# Antibody substitutions at the surface of a PemK family transcriptional regulator

The antibody Fv covers a patch of strands and loops on a PemK family transcriptional regulator, where a tryptophan and prolines lie among arginines and acidic side chains. All structures and binding outcomes here are computed, not measured.

Target sequence: MLRGEVWWAEMPLPAGRRPVLLLSRNSAYKVRTSVTVALITRTVRGIPVEVPLGRDDAMPENCVVNLDNILTIPRSKLIERITELSPSKMGAVAKAVIFALDLEI

Starting binder: VH: EVQLVQSGAEVKKPGASVKVSCKASGYTFTNYAMHWVRQAPGQGLEWIGGIWPLRGLTKYRQKFQGRVTMTADTSTSTVYMELSSLRSEDTAVYYCARDNMDETDGKTKTGYAVWGQGTLVTVSS VL: DVQVTQSPSSLSASVGDRVTITCRSSQSLDLFSGGNALSWYLHKPGKAPQLLIYEASNRASGVPDRFSGSGSGTDFTLTISSLQPEDFATYYCMQSYKLPETFGQGTKVEIK

In silico complex, binder last:
């Protein structure tokens, strides 16, 4: 497990099985029992907290990472890796996190 | 009406190259991926690769990597597949097929509903 | 790569028979949308493949009601409820979950 990987995760109902983007620093996956993720959804609103993903990211369908939906889940809820995002795409994710959390950097 | 029209049959010698064209009409060319699939005599269907004009993406099956090049000409709505270093086992009917998924909308559609008529490529000495 | 395997490789049948073909994927083809990234094609010599079923269970436009698809995850079935003379062909499943897209090896349906 590395930051920037996309995984299937078992989420509480009604969400159920959902793809998530791993956001935690790489060292966390070795030692932490919980990890920070962003949800991936098909609903597109076209707002700055959304990062589009598609077949060019090796996703099976068009979707968005929604950085308004950041949460911490048990590491044991991660089921199967789907893909790993490029550095360029992770740059877009970082900008969306900055916007979503109103960070001053 | 969505149509894909391919170039005519080709006969090539081993070691040569072939370039097959696929002219699209009846839809917004850049919104859909184009795939290439072949069938050798007595064999099943084999995916070769695809091109996503909207995304600037090409992907090839690993066995063809380094021998195949796919390009798109948006001004003529035409996709090309060039296969180099031809071998006798490359003898096949080559099809272009349009992905059902419109890359500009959020709806998932799988499979290829629209196919070209096929291009027979024969590689013989 | 995702592999898909068809069973049987061939079968003999008569007009009017019910035909069942299975396709097994090496990994789940579940989509976020609730569908599955699996399609079925009919292919006759000298003709382009024809899409029969998309997203595992949806008939393509113009495909007769005797064709149906079912299954989810890793196991999928194409059913022809009453075989017609024009249905003698080779059938392929294809996964489109992950690149490279891959076809099954084919199932040839022959006249008994």

Binder residues carry H: (heavy chain) or L: (light chain), and target residues have no prefix. Numbering is sequential along each chain.

## 1. H:L57N/H:E103Y/L:S96W

These substitutions are predicted to make the starting design bind worse. H:Leu57 in CDR-H2 originally rests against Asp56, while H:Glu103 grazes Asn62 and L:Ser96 grazes Arg55 and Pro60. Tryptophan may crowd that space, but the variant cannot be placed reliably, so the cause is unresolved.

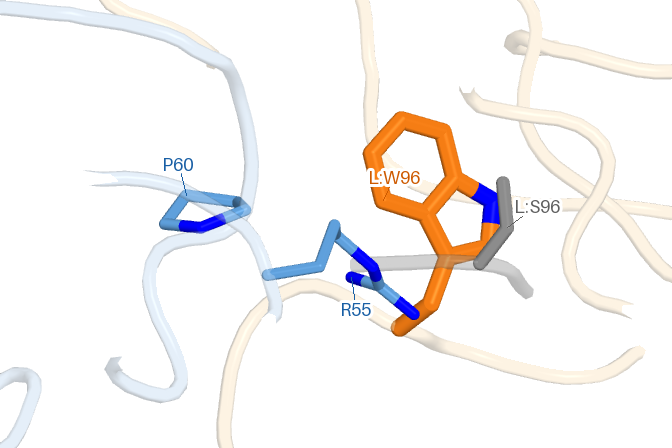
L:S96W near Arg55 and Pro60, with the old side chain gray, the new one orange and target residues blue. Throughout, dashed lines are the polar contacts of just the one model drawn; the description keeps to bonds found in a majority of the models.

## 2. L:L31K/L:S33Q

Predicted affinity diminishes versus the starting design. In CDR-L1, L:Leu31 lies against Pro60 and Glu61, and L:Ser33 against Arg42. The new contacts are uncertain, but longer polar side chains may fit these positions poorly.

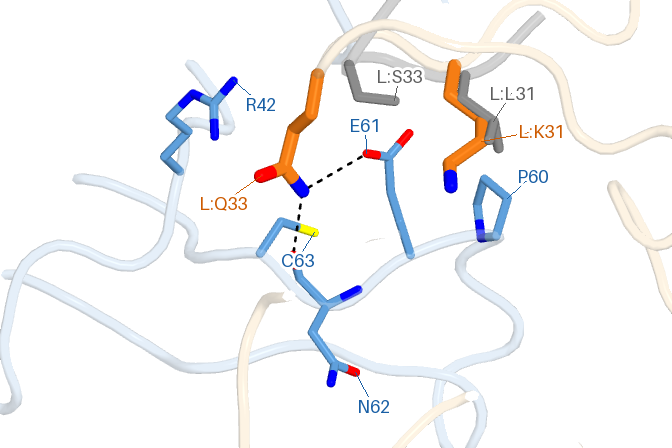
L:L31K/L:S33Q beside Arg42, Pro60 and Glu61.

## 3. H:G106T

The likely result is better binding. Glycine in CDR-H3 only brushes Arg42, whereas threonine makes a backbone hydrogen bond with it and packs against Val44. Its branched side chain plausibly covers surface that glycine leaves bare. This variant becomes the best design so far.

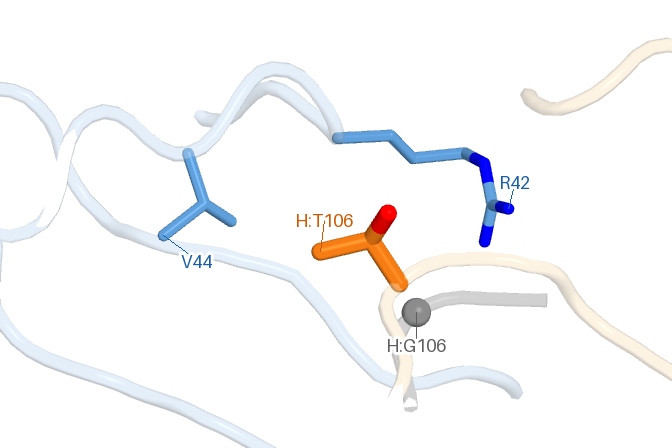
H:G106T beside Arg42 and Val44.

## 4. H:T106N/H:T108S/L:Y97F

Adding these substitutions should make binding much weaker. Beforehand, H:Thr106 contacts Arg42 and Val44, H:Thr108 hydrogen-bonds to Arg42 and Glu61, and L:Tyr97 in CDR-L3 hydrogen-bonds to Trp8. No dependable arrangement emerges afterward. Losing the tyrosine hydroxyl or either threonine methyl group could contribute.

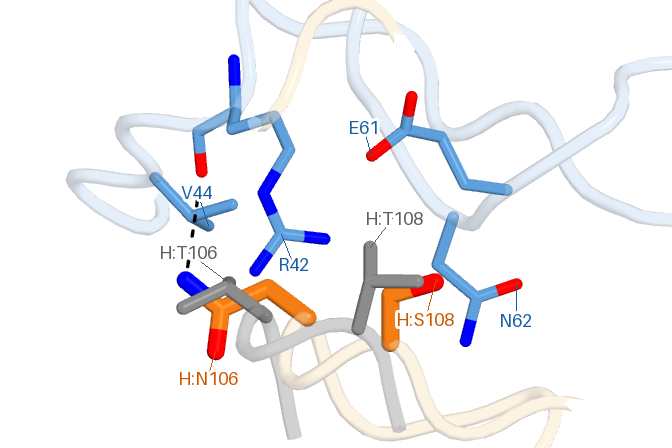
H:T106N/H:T108S with Arg42, Val44, Glu61 and Asn62.

## 5. H:W52E/L:K98Y

With this pair, the binder likely ranks far below the best design so far. H:Trp52 in CDR-H2 and L:Lys98 in CDR-L3 only skim Arg55, and the variant's placement is uncertain, so the contacts do not explain the loss.

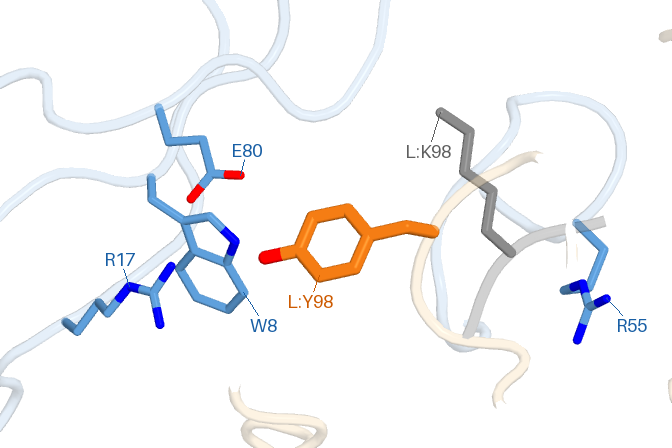
L:K98Y with Trp8, Arg17, Arg55 and Glu80.

## 6. H:M101Y/H:T108D/L:Y97K

This combination is predicted to make the antibody bind far worse. H:Met101 in CDR-H3 scarcely reaches Asn62, but the other two positions hold hydrogen bonds. Aspartate might repel Glu61, and lysine lacks the ring that L:Tyr97 sets against Pro60. Without a reliable complex, both explanations remain tentative.

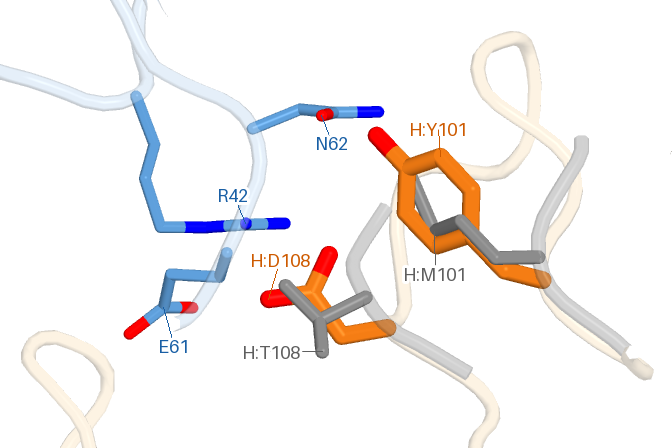
H:M101Y/H:T108D laid onto the earlier design's pose, near Arg42, Glu61 and Asn62.

## 7. H:M101Y/H:D105E/L:E101D

Computed affinity falls sharply versus the best design so far. Both heavy-chain positions previously sit at the edge of Asn62, while L:Glu101 in CDR-L3 forms a salt bridge with Arg55. The new geometry is unresolved. Since the charges are preserved, a change in size or reach is the more plausible cause.

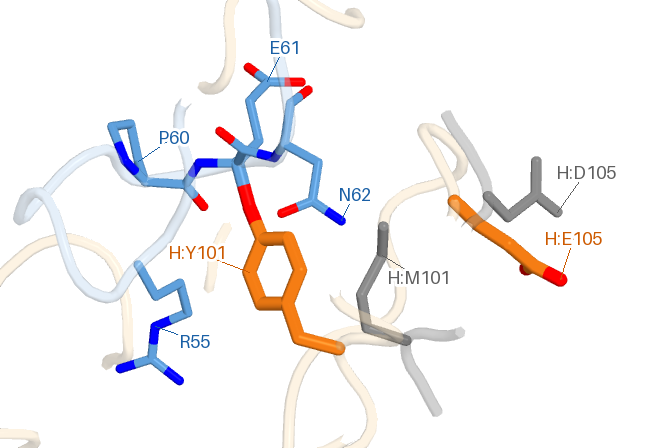
H:M101Y/H:D105E with Arg55, Pro60, Glu61 and Asn62.

## 8. H:R55T/H:M101S/L:Y97R

In short, binding is likely far worse. The substitutions remove H:Arg55, which pairs with Asp56 and hydrogen-bonds to Asn62, and replace L:Tyr97 beside Trp8 and Pro60. No trustworthy contacts can be assigned afterward. Every replacement of this tyrosine accompanies a large predicted loss, suggesting that it matters, although it never changes alone.

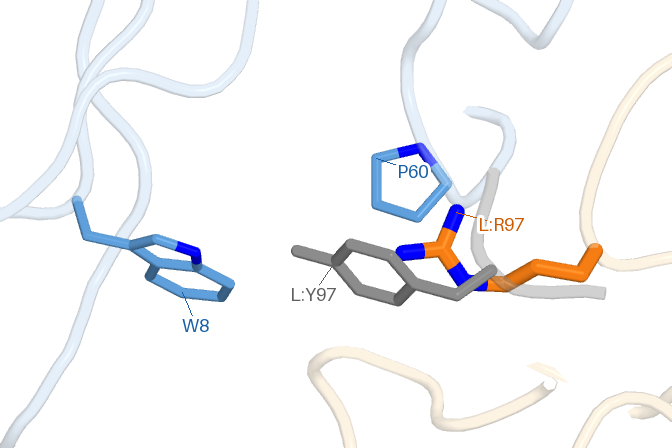
L:Y97R beside Trp8 and Pro60.

## 9. H:T106I/L:L31N

Introducing this pair should weaken binding greatly. Isoleucine removes the hydroxyl beside Arg42, and asparagine puts an amide where leucine meets Pro60 and Glu61. Either could disturb the fit, but the variant's contacts are too uncertain to separate them.

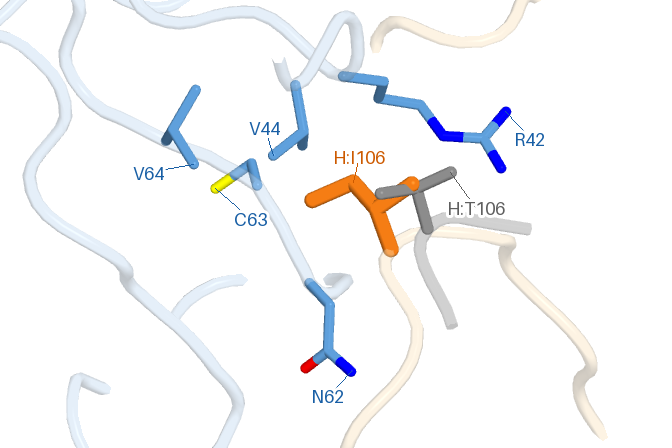
H:T106I among Arg42, Val44, Asn62 and Cys63.

## 10. H:R55T/L:E101D

With these substitutions, the binder likely ranks above the best design so far. H:Thr55 in CDR-H2 gives up the bonds to Asp56 and Asn62 and makes no lasting contact, while L:Asp101 keeps the salt bridge to the target's Arg55. Elsewhere, H:Trp52 now packs against Arg55 and Asp56, and H:Asp99 gains a salt bridge to Arg55.

The shorter side chains may let this target loop settle against the aromatic ring and both carboxylates. Each substitution also appears in a losing combination (variants 7 and 8), so those losses probably depend on the accompanying changes. Both are carried forward.

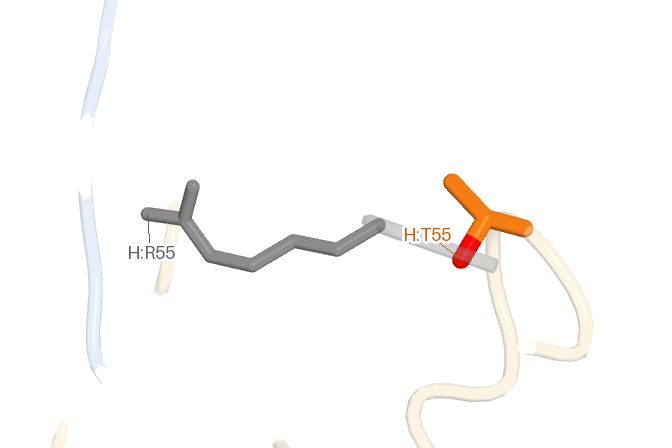
H:R55T with the old binder laid onto the new pose and no target residue close enough to draw.

## 11. H:T106S/L:L99V/L:D101G

These changes are predicted to make the binder hold the target far less well. H:Thr106 now hydrogen-bonds to the Arg42 backbone and packs among Arg42, Val44, Asn62 and Cys63, while L:Leu99 and L:Asp101 engage Arg55. The variant has no clear bound arrangement, but glycine cannot form the salt bridge, a plausible source of the loss.

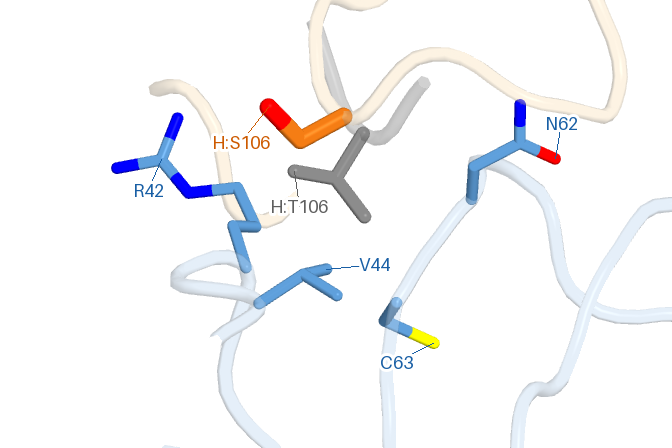
H:T106S with Arg42, Val44, Asn62 and Cys63.

## 12. L:F32S

Modelled affinity drops steeply from the best design so far. L:Phe32 in CDR-L1 nestles among Trp8, Pro19, Arg42, Glu61 and Cys63, with a backbone hydrogen bond to Glu61. Although serine's contacts are undetermined, this lone substitution isolates the position: a small polar side chain probably cannot replace the ring's broad packing.

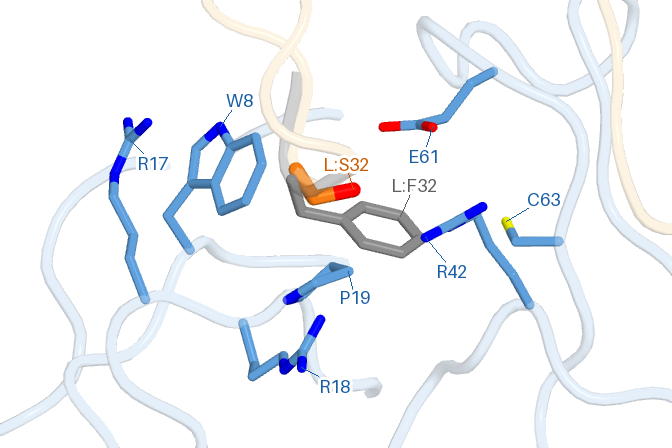
L:F32S laid onto the earlier design's pose, among Trp8, Pro19, Arg42, Glu61 and Cys63.

## 13. H:E103L

Binding is likely about unchanged. Leucine removes a CDR-H3 negative charge near Asp56 and only grazes Asn62, while L:Leu99 loses its packing against Arg55. Relieved repulsion and lost packing may offset each other. The substitution is not kept.

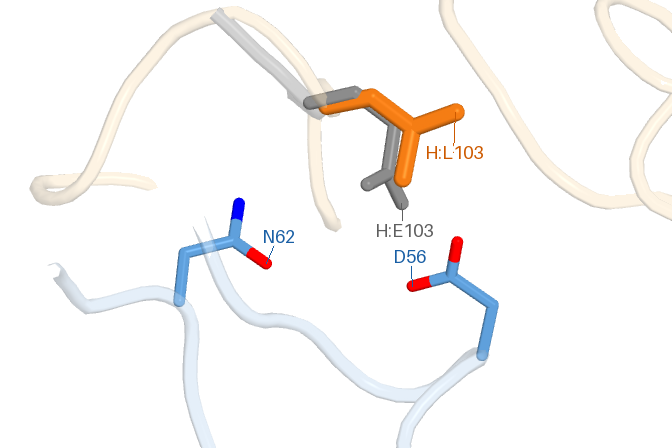
H:E103L near Asp56 and Asn62.

## 14. H:D105E/L:S33T

Adding this pair should make binding weaker. H:Glu105 retains aspartate's backbone hydrogen bond to Asn62. L:Thr33 rests against Arg42 and Glu61 but loses serine's hydrogen bonds to Glu61, perhaps because the added methyl group disrupts their geometry.

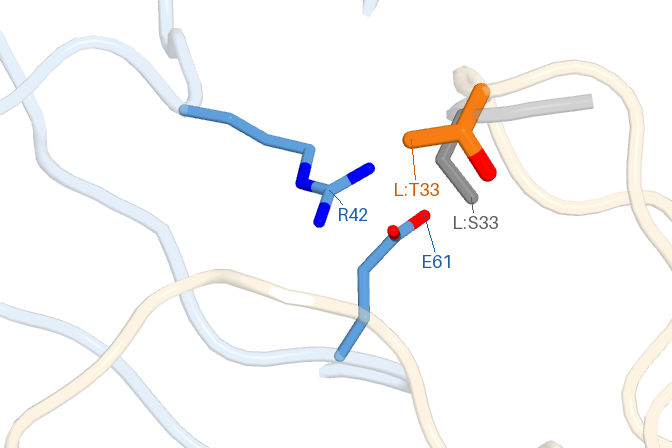
L:S33T beside Arg42 and Glu61.

## 15. H:T106S/L:Q27H/L:L99F

With these substitutions, the binder likely ranks far above the best design so far. In CDR-L1, L:His27 hydrogen-bonds to and packs against Glu80, which glutamine hardly reaches. L:Phe99 keeps leucine's contact with Arg55, offering an aromatic face that may suit the positive charge. H:Ser106 loses threonine's hydrogen bond and merely brushes Arg42 and Val44. The contacts point toward the light chain, though no substitution is isolated. All three are kept.

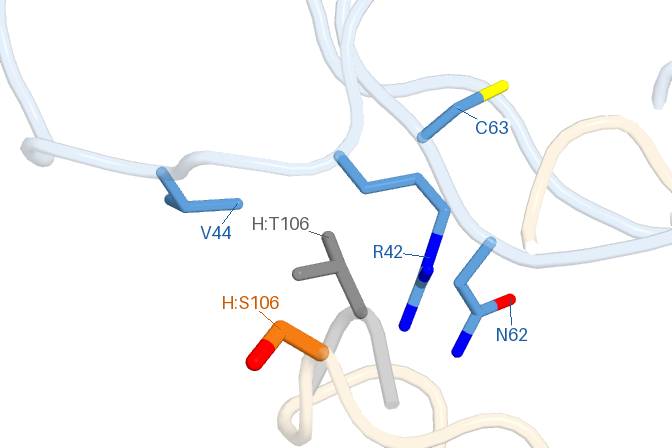
H:T106S near Arg42, Val44, Asn62 and Cys63.

## Final design and target preferences

Variant 15 is the best overall, with far better predicted binding than the start and a confidently modelled interface. Relative to the start, it carries H:R55T/H:G106S/L:Q27H/L:L99F/L:E101D.

Final binder: VH: EVQLVQSGAEVKKPGASVKVSCKASGYTFTNYAMHWVRQAPGQGLEWIGGIWPLTGLTKYRQKFQGRVTMTADTSTSTVYMELSSLRSEDTAVYYCARDNMDETDSKTKTGYAVWGQGTLVTVSS VL: DVQVTQSPSSLSASVGDRVTITCRSSHSLDLFSGGNALSWYLHKPGKAPQLLIYEASNRASGVPDRFSGSGSGTDFTLTISSLQPEDFATYYCMQSYKFPDTFGQGTKVEIK

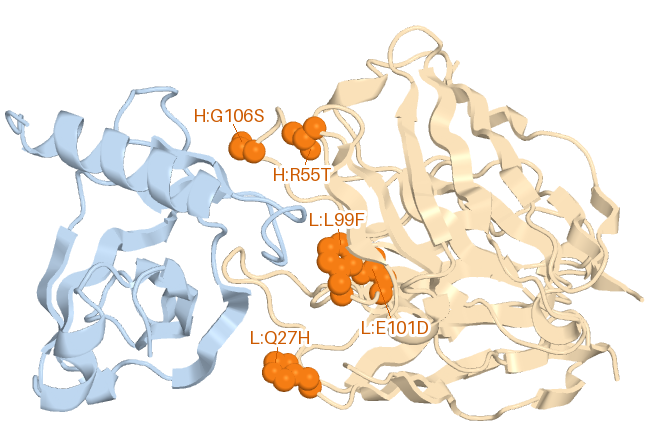
The final complex, with the target pale blue, the binder pale orange and side chains that differ from the start as orange spheres.

The predictions favor aromatic side chains against the tryptophan and proline patch: most clearly L:Phe32 at Trp8 and Pro19, and probably L:Tyr97 at Trp8 and Pro60. Around the target's Arg55, they favor carboxylates (H:Asp99, L:Asp101) together with rings (H:Trp52, L:Phe99). Nonpolar L:Leu31 and small, hydrogen-bonding L:Ser33 appear to suit the Glu61 loop, and L:His27 extends the interface to Glu80. At H:106, threonine is preferred to glycine, though the best combination accommodates serine.

The predictions argue against replacing L:Phe32 with a small polar residue. On the weaker evidence of combined substitutions, they also disfavor removing the acid at L:101, enlarging L:Ser33 or L:Ser96, making L:Leu31 polar, or replacing L:Tyr97 or H:Trp52.